# Exploring a minibinder interface on a metalloprotease

The target is a metalloprotease from unclassified *Candidatus* Hadarchaeia, possibly a single domain of it.

Target sequence: MNLKLKRDGLRAIDGHALKNFPRECCGLLLGKFGKNVIEVEEVVEAENVLGSPVAFEVDAELVFKAIKRAEKSGLELVGIYHSHPNIAAYVSSRDSEIMKLWQGFAWLIVSAAKERVVERKAYMPKDGEIGELEIAVM

Starting minibinder: GEEEEEEEEERILLELAEYFIRRAERVLRERGLDNEETREELRELRRELRENPFKFRLYLRHAFDPSFR

Backbone model:
């Protein structure tokens, strides 16, 4: 299964990660779910309300407004991206109750050094486990 | 005021919780995982979040920081 992004979208994500280095950043992936693909049409930058290099909390109003705007365009929230400054791209252990809500949700993790993105990995909760998605650029 | 802002945030969190639960139901159905157990689990989660929508902040935090515990 693939997470499919436009080149401009991926450049925006990388740029956001580098601009915020050494702080974590995140954002919303808006698009459409396909049969074997999650297609990202639009990227929305978010801010970490905690201002922390090790923890992240997003503004719920930003998420709500982005979802409402996406619905008007025939899109939906399909995932998020999150940066790891000087840390490898990974996802950690999860509370199983929380995972029920995130089935099929894409998690794009970008590992950033000061002047470049080092790696990108994508993940998706599935059947109580975390699967890896292949990243495809359109 | 503060009370009106808190009521608006509560409304937003409830709408987000409903959005994500409906999304989860759709995904489970599309994968053939929509059974009695998974329906009951989401039903209970919906009840919990309706009783205290502010709990949904924790779900959003985890969703947007999947490296966090």
């Amino acid at each position: 299964m693939n997470l499919k992004l436009k080149r401009d979208g991926l450049r925006a994500i990388d740029g956001h990660a580098l601009k915020n280095f050494p702080r974590e950043c995140c954002g919303l992936l808006l698009g459409k779910f396909g049969k074997n693909v999650i297609e990202v049409e639009e990227v929305v930058e978010a801010e970490n309300v905690l201002g922390s290099p090790v923890a992240f909390e997003v503004d719920a109003e930003l998420v709500f407004k982005a979802i409402k705007r996406a619905e008007k365009s025939g899109l939906e929230l399909v995932g998020i991206y999150h940066s790891h400054p000087n840390i490898a791209a990974y996802v950690s252990s999860r509370d199983s109750e929380i995972m029920k809500l995130w089935q099929g949700f894409a998690w794009l993790i970008v590992s950033a050094a000061k002047e470049r993105v080092v790696e990108r990995k994508a993940y998706m909760p599935k059947d109580g486990e975390i699967g890896e998605l292949e990243i495809a650029v359109m | 005021g503060e009370e009106e802002e808190e009521e608006e945030e509560e409304r937003i969190l409830l709408e987000l919780a409903e959005y994500f639960i409906r999304r989860a139901e759709r995904v489970l159905r599309e994968r053939g995982l929509d059974n009695e157990e998974t329906r009951e689990e989401l039903r209970e989660l919906r009840r919990e979040l309706r009783e205290n929508p502010f709990k949904f902040r924790l779900y959003l935090r985890h969703a947007f920081d999947p490296s966090f515990r």

All structures and binding outcomes here were computed, and none were measured.

## Aromatic side chains along the helices

The first trial made the mutation A63→F in binder helix 3, where the alanine lay against target W102 and formed a backbone hydrogen bond to target W107. Computed binding went up. The phenylalanine kept both interactions and also reached target L77, I80 and F105, suggesting that it filled a hydrophobic pocket too large for a methyl group. This variant became the working design.

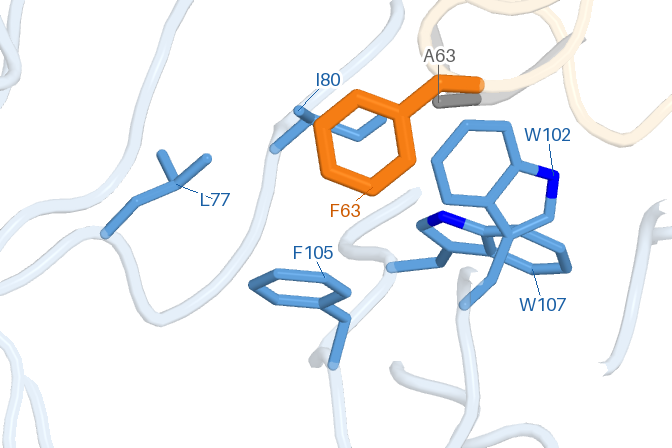
A63→F beside target L77, I80, W102, F105 and W107, with the old side chain gray, the new one orange and target residues blue. Only one of the repeated predictions is pictured each time, with dashes for its possible hydrogen bonds; the text follows the consensus of the predictions, so the two can differ.

The second trial combined L28→Y in helix 1 with L45→F in helix 2. Binder L28 had no lasting contact, while L45 rested on target L101. Predicted binding was improved. Y28 packed against target Q103 and hydrogen-bonded to it, and F45 spread across target E97, K100 and L101. Both rings plausibly covered surface the leucines could not reach, though neither can be credited alone. Both joined F63 in the working design.

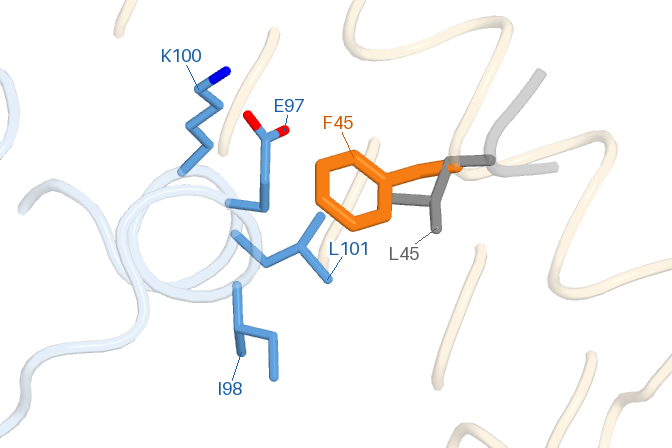
L45→F beside target E97, I98, K100 and L101.

Next came L13→Y in helix 1 and F68→A in the C-terminal tail. Binder L13 only grazed target A60, and F68 only grazed target S92. The modelled interface deteriorated sharply, and the pair was discarded. Y13 packed on target A60, A68 made no consistent contact, and the binder shifted, separating its E41 from target K100. The larger residue at 13 may have displaced the helix, but the contacts do not settle the cause.

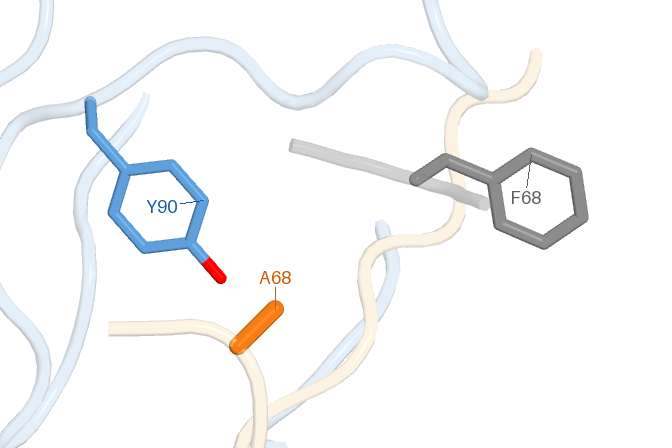
F68→A near target Y90, with the earlier binder superposed on the variant's pose.

## The tail and the edges of the interface

The fourth trial paired T38→N in helix 2 with S67→D in the tail. Binder T38 had no regular partner, whereas S67 packed on target Y90 and hydrogen-bonded to target H84 and, through the backbone, S92. Predicted binding was essentially unchanged. N38 gained a hydrogen bond to target K100, while D67 merely brushed target H84. These changes could have offset each other, or both could have mattered little. Neither was kept.

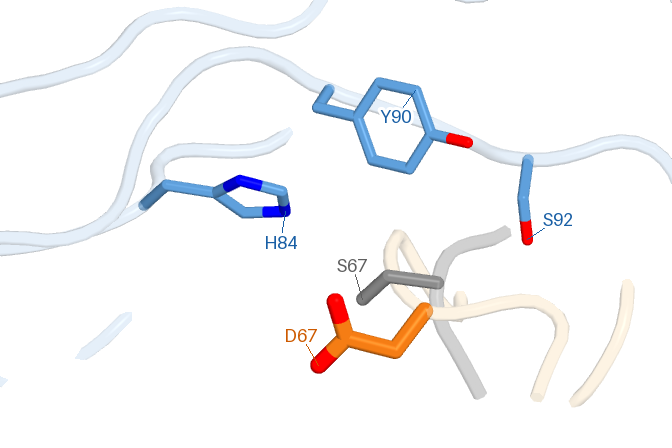
S67→D beside target H84, Y90 and S92.

D65→N and P66→Y then altered adjacent tail positions. Binder D65 hydrogen-bonded to target H82, despite sitting near the like-charged target E24. P66 nestled among target H82, V91, W107 and I109, with a backbone hydrogen bond to S92. Computed binding went down, so the working design stood. N65 barely reached target F56, Y66 lay against target R94, and binder S67 lost its bond to target H84. Proline's compact, rigid ring may have held the tail in place, although losing the aspartate could also explain the result.

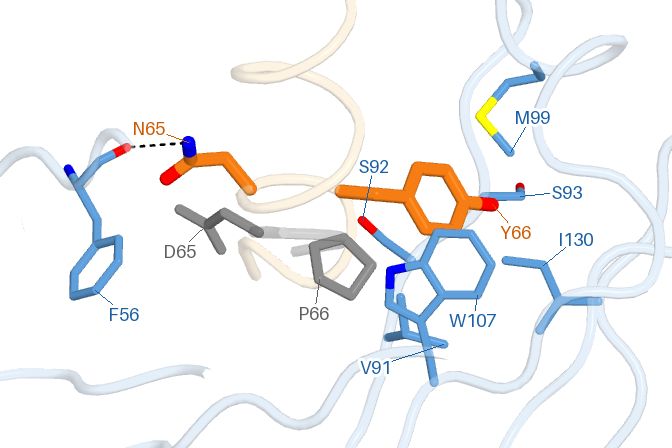
P66→Y and D65→N with target F56, V91, S92, S93, M99, W107 and I130.

The sixth trial introduced E8→R in helix 1 and L49→F in helix 2, two binder positions without persistent target contacts. Predicted binding stayed about the same. R8 formed a salt bridge with target E61 but also approached the positive target K65, and F49 packed on target L101. These peripheral additions apparently offered little net benefit and were not carried forward.

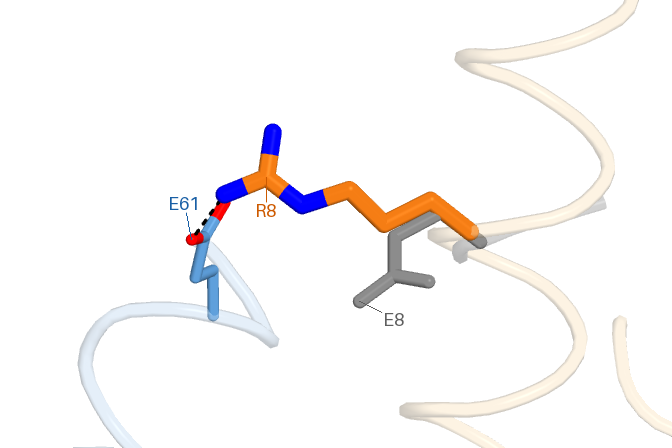
E8→R beside target E61.

## Helix 3 and its flanking contacts

E41→K in helix 2 was tested with L60→S in helix 3. Binder E41 formed a salt bridge with target K100, and L60 packed on target A60. Predicted binding was much weaker, and the variant was dropped. It could not be placed confidently on the target, so its contacts are unknown. Placing lysine opposite lysine could cause repulsion, while serine would remove hydrophobic packing, and either might have contributed.

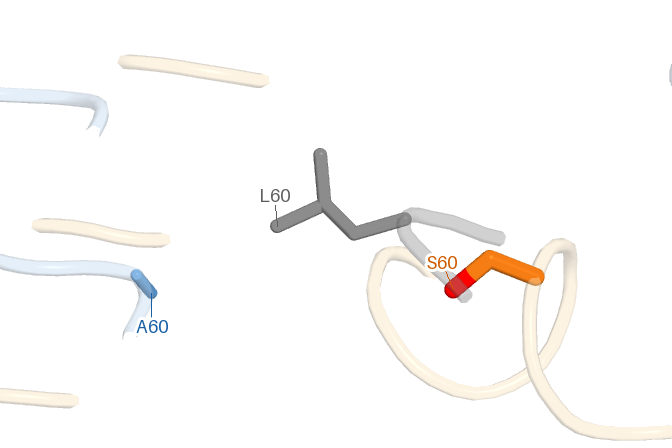
L60→S near target A60, with the variant superposed on the earlier design's pose.

The eighth trial joined R26→L in helix 1 to F64→Y in helix 3. Binder R26 formed a salt bridge with target E76. Binder F64 sat among target C26, L28, V58, V63 and I80, with a backbone hydrogen bond to H82. The pair was predicted to diminish binding greatly and was rejected. The binder moved, L26 had no stable partner, and Y64 lay against target V54 and I87. A hydroxyl is costly to bury without a partner, which may explain the ring's departure from its pocket, but the lost salt bridge is another candidate.

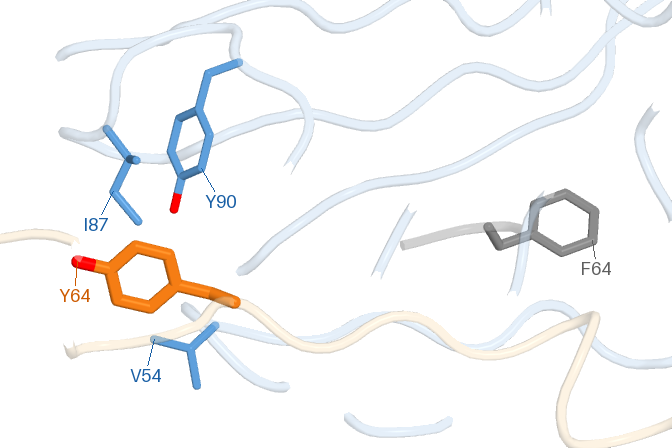
F64→Y with target V54, I87 and Y90, with the earlier binder superposed on the variant's pose.

F56→L changed only the helix 3 ring that leaned on target W102. Predicted binding was reduced, and F56 was retained. Leucine scarcely reached the tryptophan, and binder I12 lost contact with target A60. Hydrophobicity alone seemed insufficient here, probably because the broad aromatic face supplied the necessary reach.

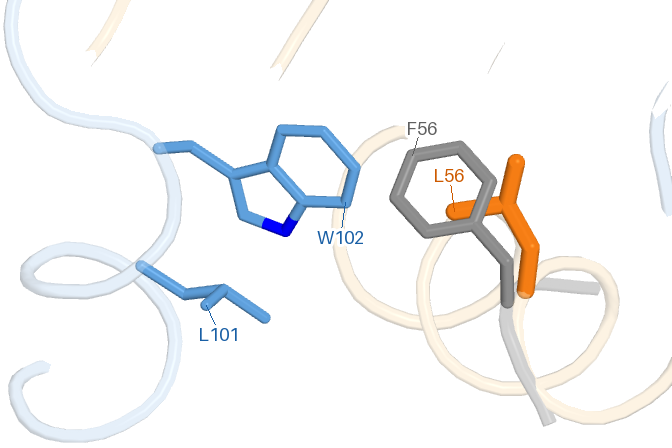
F56→L beside target L101 and W102.

## Helix 1 and the sites around the hydrophobic patch

The tenth trial tested E8→R alone, again replacing a binder glutamate with no regular target contact. Computed binding held level. The salt bridge to target E61 reappeared, but such bridges at an interface edge compete with water and often add little. The working design kept E8.

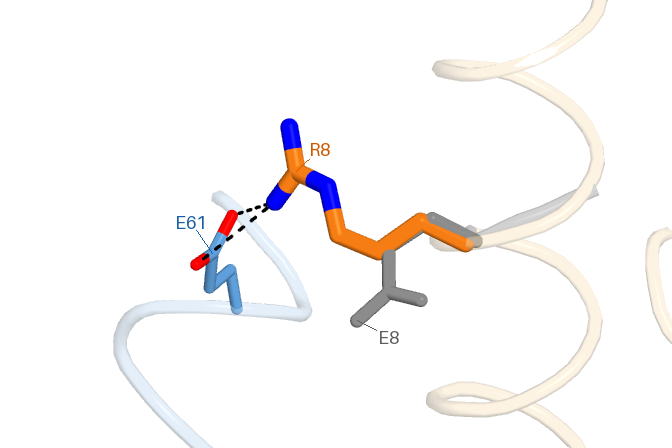
E8→R on its own, beside target E61.

Y19→D in helix 1 was then combined with F63→V in helix 3. Binder Y19 packed on target I67 and L77 and hydrogen-bonded to the L77 backbone, while F63 occupied the pocket lined by target L77, I80, W102, F105 and W107. Computed binding went down steeply, and both mutations were abandoned. In a shifted pose, V63 retained only target W102, and D19 paired with target K68 while approaching the negative target E71. Emptying the pocket would fit the first trial's result, though the loss of Y19 may have mattered as well.

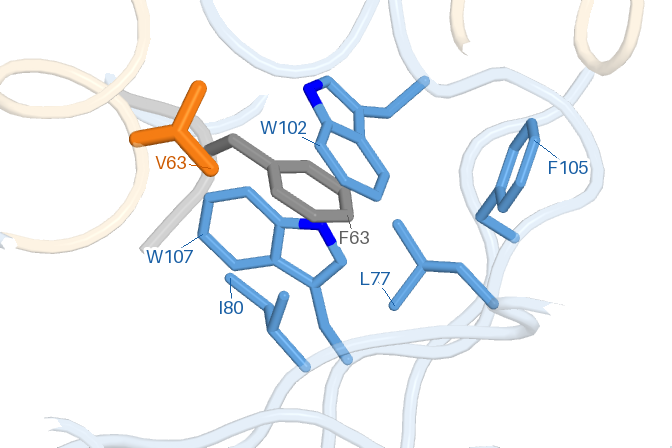
F63→V beside target L77, I80, W102, F105 and W107.

The twelfth trial isolated S67→D, replacing the tail serine that engaged target H84, Y90 and S92. The modelled interface neither improved nor deteriorated appreciably. D67 made only glancing contacts, and binder P66 lost touch with target I109. The serine's bonds therefore seemed dispensable, and the neutral fourth trial needed no compensation from N38 to explain it. S67 stayed.

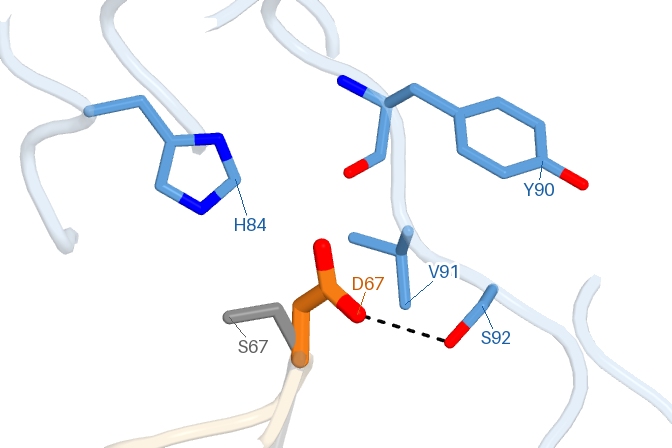
S67→D on its own, beside target H84, Y90, V91 and S92.

F20→L shrank a helix 1 side chain that touched target L77, W102 and F105. Predicted binding was far weaker, so the mutation was set aside. Leucine still met target W102 and F105 but lost L77, and binder Y28 lost its hydrogen bond to target Q103. The full ring was probably needed to span this patch and seat the helix.

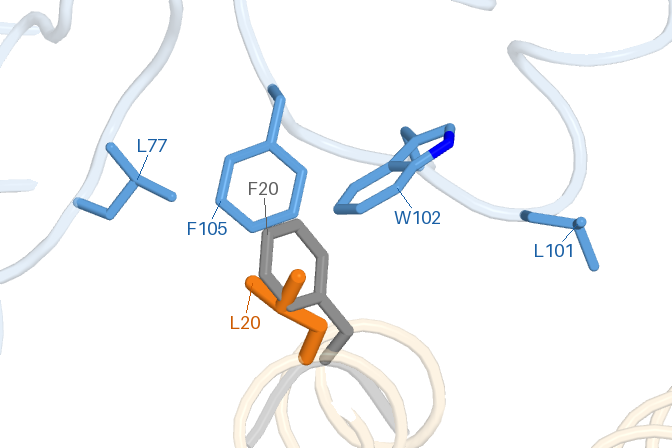
F20→L beside target L77, L101, W102 and F105.

## Charged and nonpolar partners across the interface

The fourteenth trial, E41→V, removed the helix 2 carboxylate that paired with target K100. Predicted binding was about the same, and the mutation was not adopted. Valine still packed against the lysine, while binder Y28 switched its hydrogen bond from target Q103 to the backbone of target K100. The salt bridge thus appeared optional. Its loss alone was unlikely to explain the seventh trial, leaving charge reversal or L60→S as likelier causes.

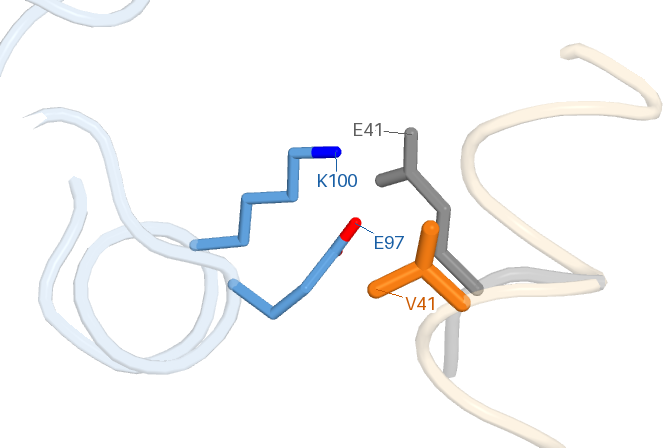
E41→V beside target E97 and K100.

L16→I in helix 1 accompanied Y59→D in helix 3. Binder L16 packed on target A60, V63 and F64, and Y59 covered target I98, L101 and W102. The combination was predicted to diminish binding severely and was not kept. I16 preserved the leucine's partners, whereas D59 retained only target W102. Putting a short, charged side chain on a hydrophobic surface was the likelier problem, although isoleucine's different branching was not tested separately.

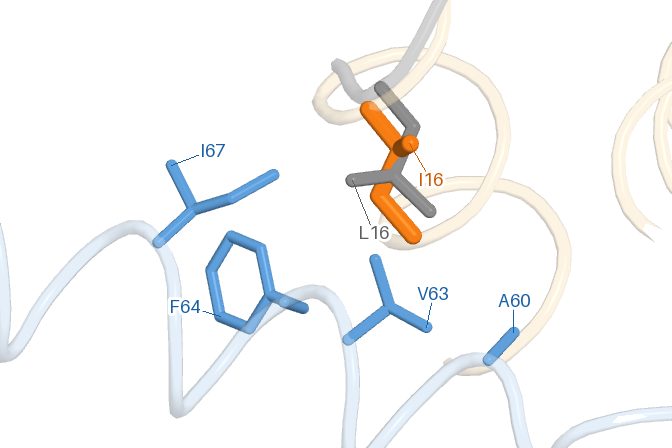
L16→I beside target A60, V63, F64 and I67.

L33→Q altered the binder loop after helix 1, where leucine barely met target D127. Computed binding showed no real change. Glutamine hydrogen-bonded to that aspartate, a reasonable chemical match, but probably one too exposed to add much. The working design remained as it was.

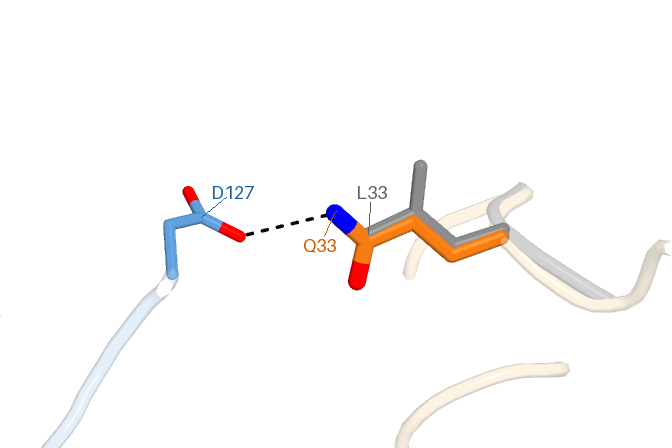
L33→Q beside target D127.

E15→D and F20→Y were tried together in helix 1. Binder E15 lay against target F64, and F20 against target L77, W102 and F105. Predicted binding was greatly reduced, and the pair was rejected. No reliable pose emerged to show why. Position 20 may need both the size and the nonpolar character of phenylalanine, but aspartate is also shorter than glutamate and less favorable in a helix.

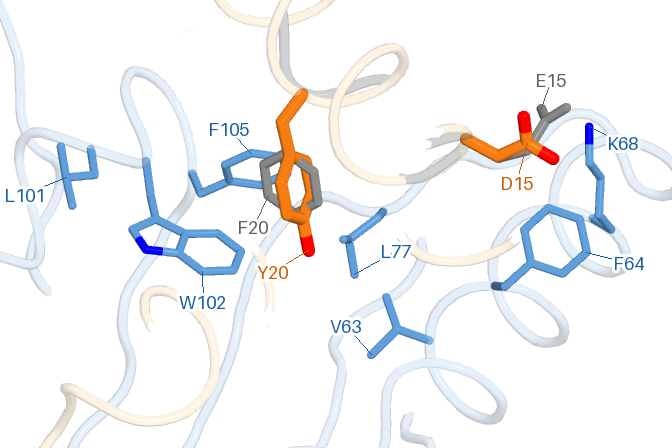
F20→Y and E15→D with target V63, F64, K68, L77, L101, W102 and F105.

## The complex as a whole

The best design overall carried A63→F, L28→Y and L45→F. Its predicted binding was much stronger than that of the starting minibinder, and its interface was modelled with confidence.

Final minibinder: GEEEEEEEEERILLELAEYFIRRAERVYRERGLDNEETREELREFRRELRENPFKFRLYLRHFFDPSFR

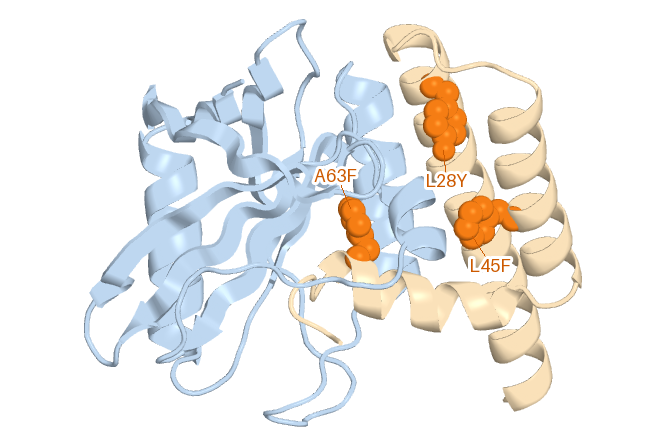
The whole final complex, with the target pale blue, the binder pale orange and side chains that differ from the start as orange spheres.

The predictions favor aromatic coverage of the hydrophobic surface around target L77, I80, L101, W102 and F105. Single mutations support phenylalanine at binder positions 20, 56 and 63. Paired mutations suggest keeping Y19 and Y59 on that surface, F64 in the neighbouring pocket, L60 against target A60, and D65 and P66 near target H82. Y28 and F45 together extend coverage toward target Q103 and K100.

The predictions argue against shrinking the central rings and, less certainly, against adding hydroxyls or charges to hydrophobic sites or placing a positive charge opposite target K100. Polar contacts gained or lost at binder positions 8, 33, 38, 41 and 67 made little computed difference. Above all, the models favor large nonpolar side chains that closely fit the target's pockets.